# Substitutions in a nanobody against a Streptomyces carrier domain-containing protein

The target was a carrier domain-containing protein from Streptomyces.

Target sequence: MSSVDSLGSTDRTELFDEVRTILVEQCETSPEVAGKLTENDPMSRLGLDSITLAYVFTYFEQKHDLTFENDDIDPLRYTTVGELLDVLATRISEAAAEAR

Starting nanobody, numbered sequentially along the chain: QVQLQESGGGTVQPGGSLKLSCSAAPESDFTPNLMGWFRQAPGQEREFVAGITRKSGIAYYADSVKGRFTISRDNAMNAVYLQMNSVKAEDTAVYYCAALRFEKDGGEPRPKHYWGQGTQVTVSS

Predicted structure:
Amino acid sequence: MSSVDSLGSTDRTELFDEVRTILVEQCETSPEVAGKLTENDPMSRLGLDSITLAYVFTYFEQKHDLTFENDDIDPLRYTTVGELLDVLATRISEAAAEAR
Amino acid sequence: QVQLQESGGGTVQPGGSLKLSCSAAPESDFTPNLMGWFRQAPGQEREFVAGITRKSGIAYYADSVKGRFTISRDNAMNAVYLQMNSVKAEDTAVYYCAALRFEKDGGEPRPKHYWGQGTQVTVSS
């Protein structure tokens, strides 16, 4: 049985929307393409070059005062958007727990 | 006002090496989250080359330069360096230092982008 997700469904949706916003505002993804992304889409649909990942991880480091590890950013770790969101959600939840 | 200053551009033979440097003025309280390099050849769009994060030191590279270029940083100097090895004619471009700072203003981080004036790299026999 999976552990309770530390981010609820509203939080997961909000997280995905933040990623979409980064893609549109910083990575030149059209709003139409970003809006049609799903968690099952392959990472290649994000046009994932290194700069896209750099922007995504740097944004969340600043927002949550956390530090990503090299393992977090390894492109071989992720095949889908959902797997990226899983890593983001996990690290955000861990940072929140440590800040208490 | 923040000014990024590039240096190290010039002419290099194919297969050769060149090192680019970039820094912000030391007296600024400028602490960018990400610094890196873009390049633009005549008639082409500006393209990402490499970036490095301030906090974790994680380096990111365009596929076209992986294995040939190495980015590094000096956080005390707010400086970033690009070691260009095994250069090719296709690397000929103006190289721009870039920095990204996410500023807090009571909510979501907001990105602010900074650019240098550019330094020419020419790969020719």
């Amino acid at each position: 049985m999976s552990s309770v997700d530390s981010l609820g469904s509203t939080d997961r949706t909000e997280l995905f929307d933040e990623v979409r916003t980064i893609l549109v505002e910083q990575c030149e993804t059209s709003p139409e393409v970003a809006g049609k992304l799903t968690e099952n889409d392959p990472m290649s649909r994000l046009g994932l070059d290194s700069i896209t990942l750099a922007y995504v991880f740097t944004y969340f480091e600043q927002k949550h005062d956390l530090t990503f590890e090299n393992d977090d950013i390894d492109p071989l770790r992720y095949t889908t958007v959902g797997e990226l969101l899983d890593v983001l959600a996990t690290r955000i939840s861990e940072a929140a727990a440590e800040a208490r | 006002q923040v000014q990024l200053q590039e240096s190290g551009g010039g002419t290099v033979q194919p297969g050769g090496s060149l090192k680019l440097s970039c820094s912000a003025a030391p007296e600024s309280d400028f602490t960018p989250n990400l610094m890196g390099w873009f390049r633009q050849a005549p008639g082409q769009e500006r393209e990402f080359v490499a970036g490095i994060t301030r906090k974790s030191g994680i380096a990111y590279y365009a596929d076209s330069v992986k294995g040939r270029f190495t980015i590094s940083r000096d956080n005390a100097m707010n400086a970033v360096y690009l070691q260009m090895n095994s250069v090719k004619a296709e690397d000929t471009a103006v190289y721009y230092c870039a920095a990204l700072r996410f500023e807090k203003d009571g909510g979501e981080p907001r990105p602010k982008h900074y650019w240098g004036q550019g330094t020419q790299v020419t790969v020719s026999s």

All structures and binding outcomes here were predicted from models of the interface, and none was measured.

## Trial 1: N33T and K55I

The substitutions N33T in CDR1 and K55I in CDR2 together ranked far worse than the starting design. Binder Asn33 had touched target Thr58 and hydrogen-bonded to Gln62, while binder Lys55 had bonded to the backbone of target Leu66. Threonine has a shorter reach and isoleucine has no polar group, so both bonds may have been lost. The variant could not be placed reliably on the target, and neither change could be blamed individually. Both were discarded.

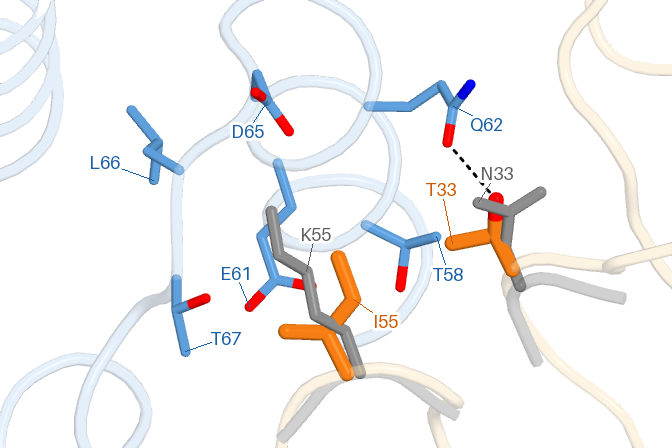
N33T and K55I, with old side chains in gray, new ones in orange, and target residues including Thr58, Gln62 and Leu66 in blue. Each close-up shows one of several predicted models, with close polar atoms joined by dashes; the text follows the consensus of the predictions, so the two can differ.

## Trial 2: E108G and K112T

With E108G and K112T in CDR3, the nanobody ranked about the same. Binder Glu108 had formed a hydrogen bond to target Tyr59 and a salt bridge with Lys63, but it also lay near the target's negatively charged Glu18. Glycine removed attraction and repulsion together, and the two may have canceled. Binder position 112 made no lasting contact as either lysine or threonine. The starting design was retained.

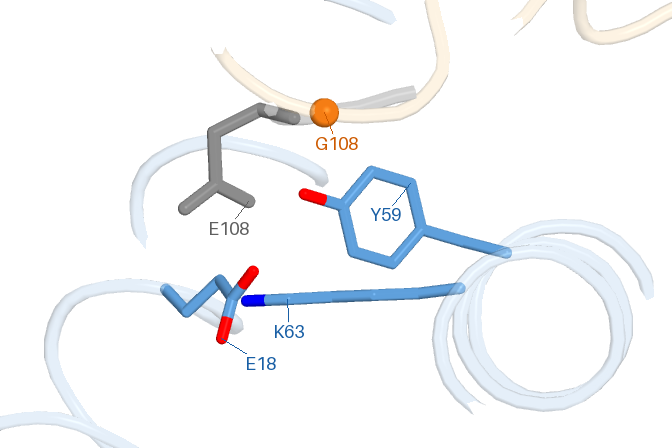
E108G beside target Glu18, Tyr59 and Lys63.

## Trial 3: L100P

The CDR3 substitution L100P was expected to hurt binding severely. Binder Leu100 had rested against Tyr55 on a target helix, whereas the proline variant gave no dependable model of the complex. Proline restricts the backbone and lacks an amide hydrogen, so it may have distorted the base of CDR3 as well as removing a hydrophobic contact. Leucine stayed.

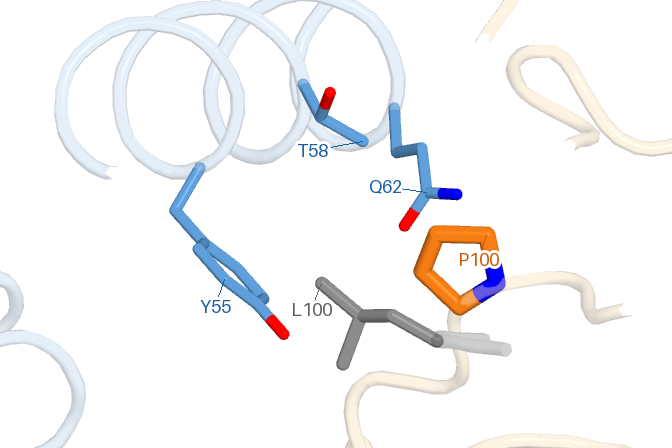
L100P with target Tyr55, Thr58 and Gln62.

## Trial 4: T53S

T53S, in CDR2, ranked better and gave a new best design so far. Binder Thr53 had only grazed target Thr58, but serine formed a hydrogen bond to target Glu61. Removing threonine's methyl group may have let the hydroxyl turn toward the carboxylate and the loop settle closer. Binder Lys55 and Ile58 gained packing against target Leu66 and Phe68, respectively, and binder Phe38 reached target Ile51. In exchange, binder Asn33 drew away from target Thr58, and binder Lys104 from target Gln62.

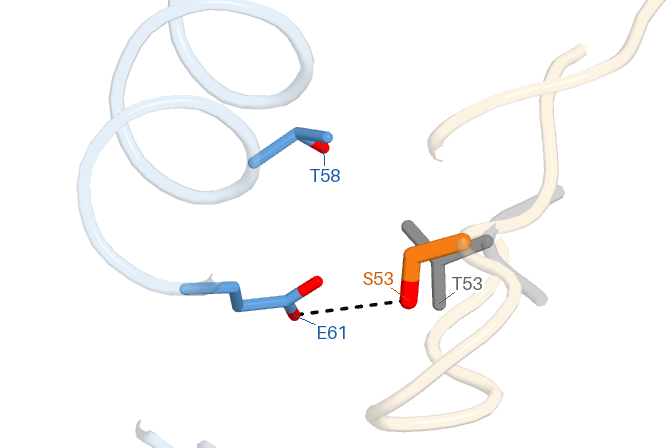
T53S near target Thr58 and Glu61.

## Trial 5: S53H and F102Q

A variant combining S53H in CDR2 with F102Q in CDR3 was predicted to bind worse. Binder His53 kept the bond to target Glu61 and reached Ile73. Binder Gln102 preserved phenylalanine's contacts with target Thr58, Tyr59 and Gln62, adding a hydrogen bond to Gln26. Despite some extra packing elsewhere, binder Asn33 lost its bond to target Gln62, and binder Lys55 its salt bridge with target Asp65. These losses, or the missing aromatic ring, may have outweighed the gains. Neither substitution was kept.

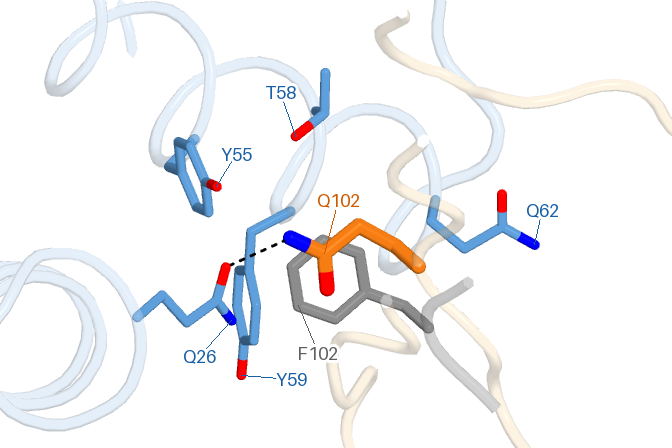
F102Q among target Gln26, Thr58, Tyr59 and Gln62.

## Trial 6: E108G and P109L

Pairing E108G with P109L in CDR3 was expected to help, and both were carried forward with T53S. Glycine again gave up the bonds to target Tyr59 and Lys63 while removing the like charge near Glu18. Binder Leu109 lay against the same helical target residues as proline had: Tyr59, Gln62 and Lys63. The larger, more flexible leucine may have covered them better. The neutral result of trial 2 hinted that leucine mattered, but P109L was never tried alone, so the gain belonged to the pair.

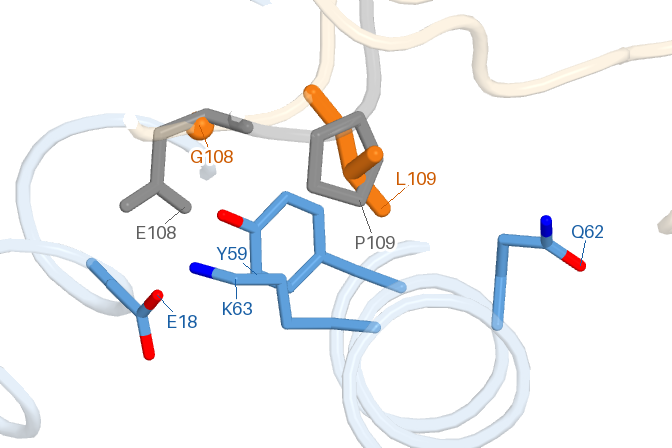
P109L and E108G with target Glu18, Tyr59, Gln62 and Lys63.

## Trial 7: S53H

On its own, S53H ranked far worse than the best design so far and was dropped. Binder Ser53 had hydrogen-bonded to target Glu61, but with histidine no reliable bound arrangement emerged. Together with serine's advantage over threonine, this suggested that the site had little spare room. Histidine had been accommodated in the different sequence of trial 5, however, so any crowding probably depended on the surrounding loops.

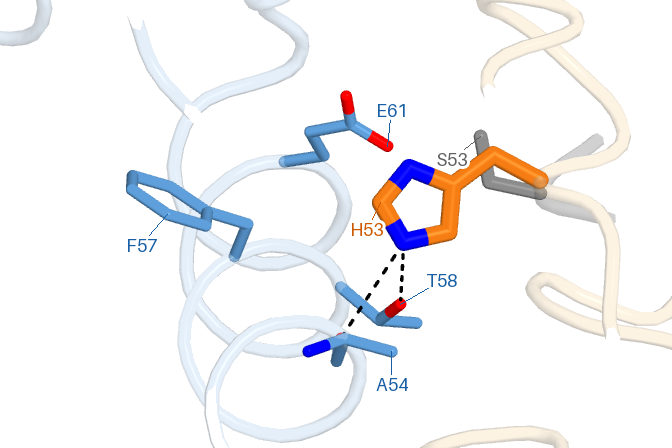
S53H beside target Ala54, Phe57, Thr58 and Glu61.

## Trial 8: K55S

The CDR2 variant K55S was predicted to bind worse. Binder Lys55 had stretched along target Glu61 and the loop residues Asp65, Leu66 and Thr67, forming a salt bridge with Asp65. Serine offered only a hydrogen bond to Glu61, and neighboring binder Ser56 lost its hold on target Phe68. A short, neutral side chain apparently could not replace lysine's reach and charge, even with new contacts elsewhere. Lysine was retained.

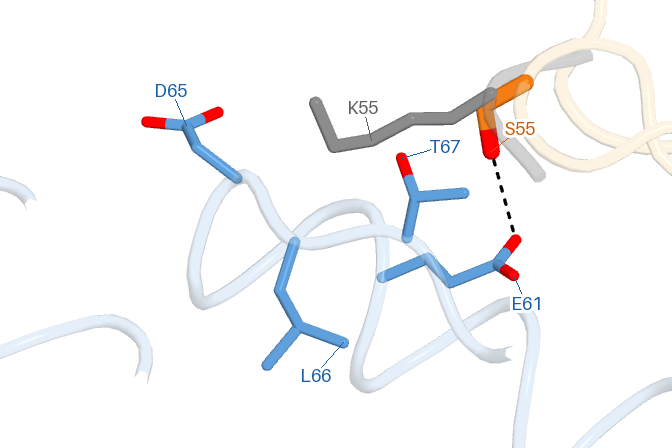
K55S with target Glu61, Asp65, Leu66 and Thr67.

## Trial 9: L100I

L100I in CDR3 left the ranking essentially unchanged and was not adopted. Isoleucine, which branches closer to the backbone, only brushed target Tyr55, where leucine had packed. Meanwhile, binder His113 moved its hydrogen bond from target Gln26 to Tyr55, perhaps compensating. The position thus tolerated a similar aliphatic side chain far better than it had tolerated proline.

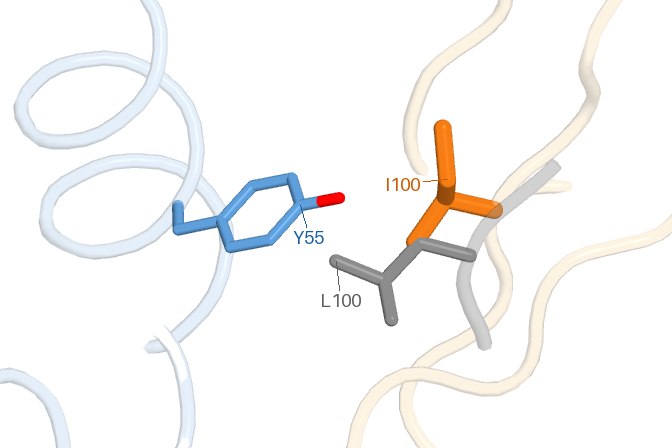
L100I next to target Tyr55.

## Trial 10: G107D

The CDR3 substitution G107D was expected neither to help nor to hurt. Binder Gly107 had hydrogen-bonded to target Lys63 through its backbone, and aspartate did the same without gaining a salt bridge. A backbone bond can survive a change of side chain, which probably explained the tolerance. Binder His113 lost its bond to target Gln26 at no evident cost. Glycine remained.

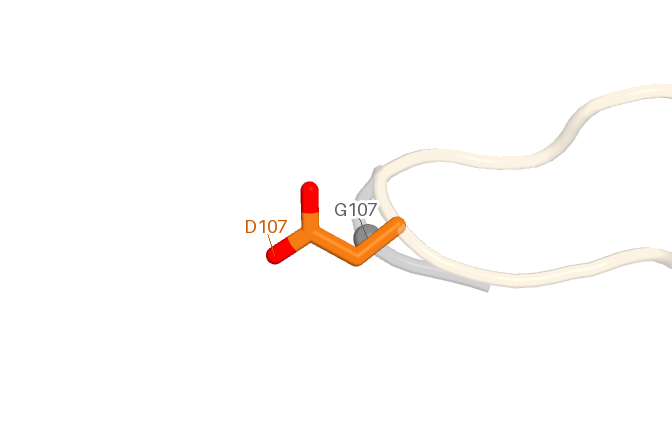
G107D, with no target residue near enough to be drawn.

## Trial 11: S56L

With S56L in CDR2, the design ranked far worse. Binder Ser56 had hydrogen-bonded to both target Glu61 and the backbone of Phe68, linking a helix to the adjoining loop. Leucine touched target Thr67 and Phe68 but could make neither bond. Its bulk may also have displaced its neighbors, since binder Ser53 lost its bond to target Glu61 and binder Lys55 lost packing against target Asp65 and Leu66. The substitution was rejected.

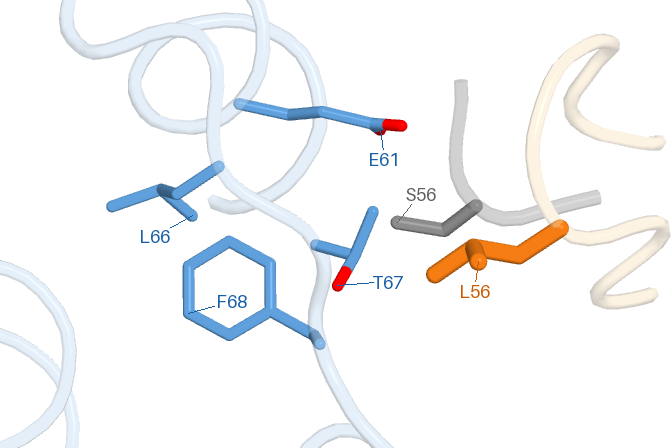
S56L near target Glu61, Leu66, Thr67 and Phe68.

## Trial 12: S56T

S56T, at the same position, was expected to hurt, though less than leucine. Threonine kept a hydroxyl and the bond to target Glu61, but it leaned against Glu61 and Thr67 and lost both the packing and the backbone bond with Phe68. The extra methyl group probably prevented the hydroxyl from reaching both partners, suggesting that size mattered as well as polarity. Serine stayed.

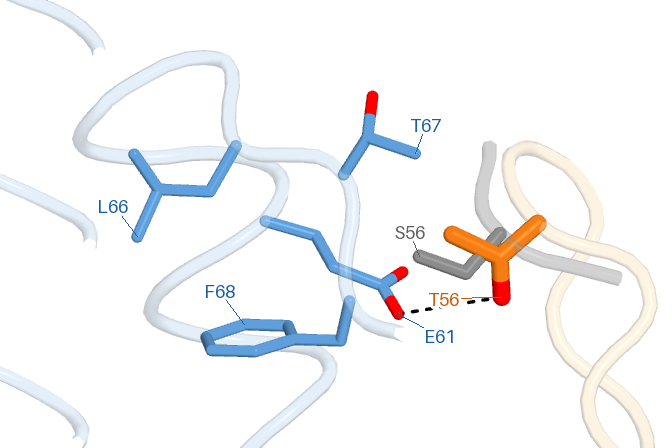
S56T near target Glu61, Leu66, Thr67 and Phe68.

## Trial 13: K55Y

The nanobody carrying K55Y in CDR2 was predicted to bind far worse and was set aside. Tyrosine made only glancing contact with target Thr67, giving up lysine's packing and its salt bridge with Asp65. As in trial 8, binder Ser56 also let go of target Phe68. Since both a small and a large neutral residue ranked below lysine, this target loop appeared to favor a flexible, positively charged partner.

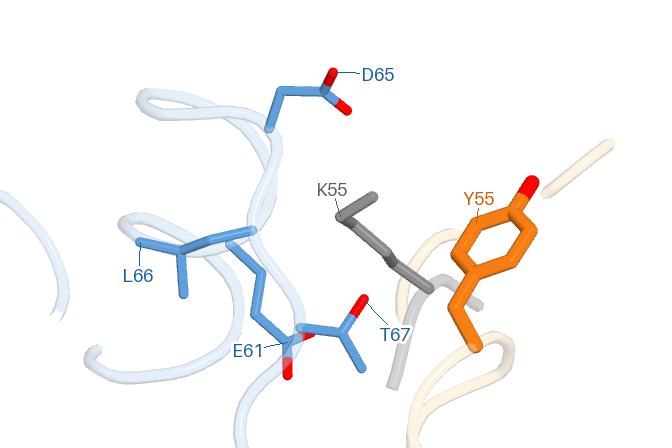
K55Y with target Glu61, Asp65, Leu66 and Thr67.

## Trial 14: F102W

F102W in CDR3 ranked better and was added to the best design so far. Tryptophan kept phenylalanine's contacts with target Thr58, Tyr59 and Gln62, extended along the helix to Tyr55, and hydrogen-bonded to Thr58. Its indole ring offers both a broader surface and an NH donor, which plausibly suited this mixed aromatic and polar patch. Binder Leu34 shifted from target Tyr55 to Thr58, and binder His113 from target Gln26 to Tyr55. The gain came even though binder Ser53 lost its bond to target Glu61.

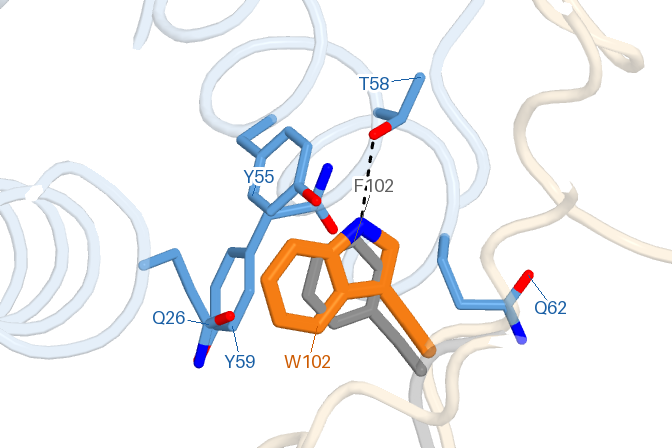
F102W among target Tyr55, Thr58, Tyr59 and Gln62.

## Trial 15: H113S

After the CDR3 substitution H113S, the design ranked about the same. Binder His113 had hydrogen-bonded to target Tyr55, whereas serine made no persistent contact, and binder Trp102 now also touched target Gln26. The histidine's bond had already moved or vanished in trials 9 and 10 with little effect, so it probably contributed little. The change was not carried forward.

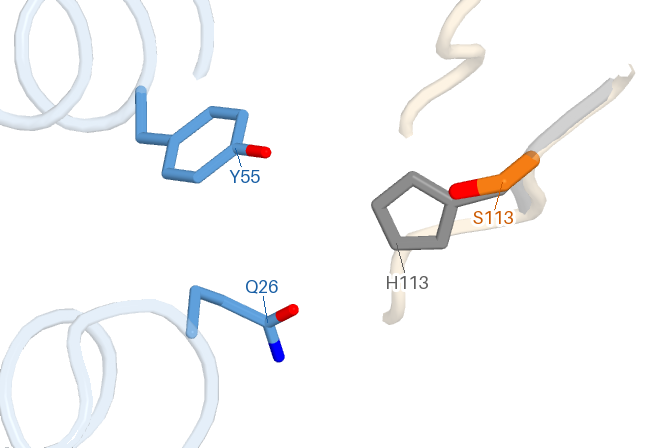
H113S beside target Gln26 and Tyr55.

## Trial 16: Y60V

Y60V in CDR2 was expected to hurt binding. The ring of binder Tyr60 had covered a hydrophobic patch formed by the target's helical residues Leu53, Ala54 and Ile73. Valine touched only target Ser50, which binder Phe48 no longer contacted, and several other contacts rearranged. Although hydrophobic, valine was probably too short to span the patch. Tyrosine was kept.

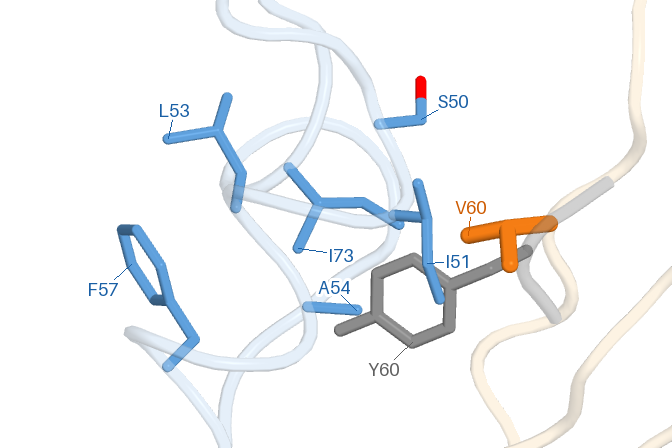
Y60V with target Ser50, Leu53, Ala54 and Ile73.

## The final design and what the predictions favored

The best design overall came from trial 14 and carried T53S, E108G, P109L and F102W. It ranked far better than the starting nanobody, and its interface was predicted with confidence.

Final sequence: QVQLQESGGGTVQPGGSLKLSCSAAPESDFTPNLMGWFRQAPGQEREFVAGISRKSGIAYYADSVKGRFTISRDNAMNAVYLQMNSVKAEDTAVYYCAALRWEKDGGGLRPKHYWGQGTQVTVSS

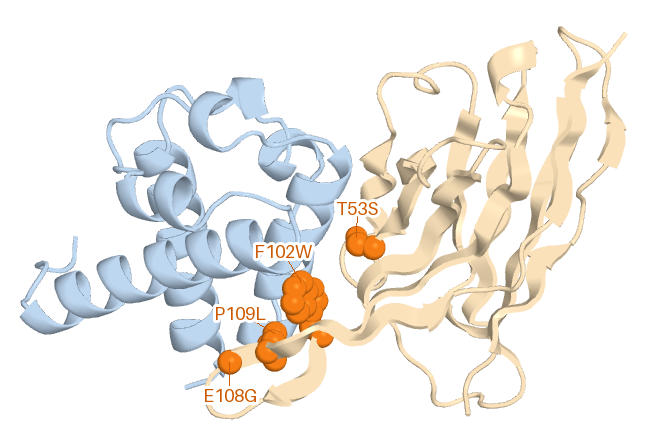
The final complex, with the target in pale blue, the binder in pale orange, and side chains that differ from the start as orange spheres.

Against the target helix bearing Tyr55, Thr58, Tyr59 and Gln62, the predictions favored broad, largely hydrophobic side chains from CDR3: tryptophan at 102, leucine or isoleucine at 100, and Leu109 paired with Gly108. Over target Leu53, Ala54 and Ile73, they preferred the aromatic reach of binder Tyr60. Binder Asn33, Leu34, Phe48, Ile58, Tyr61 and Pro111 also lined the modeled interface, but none was varied alone.

Around target Glu61 and the loop from Asp65 to Phe68, the predictions favored a close polar fit from CDR2. This meant a small serine at 53, a long, positive lysine at 55, and a serine at 56 able to bond to both helix and loop. Binder positions 107, 112 and 113 appeared tolerant of the changes tried. The predictions argued against added bulk at 53 or 56, neutral replacements for Lys55, a short side chain at 60, and proline at 100.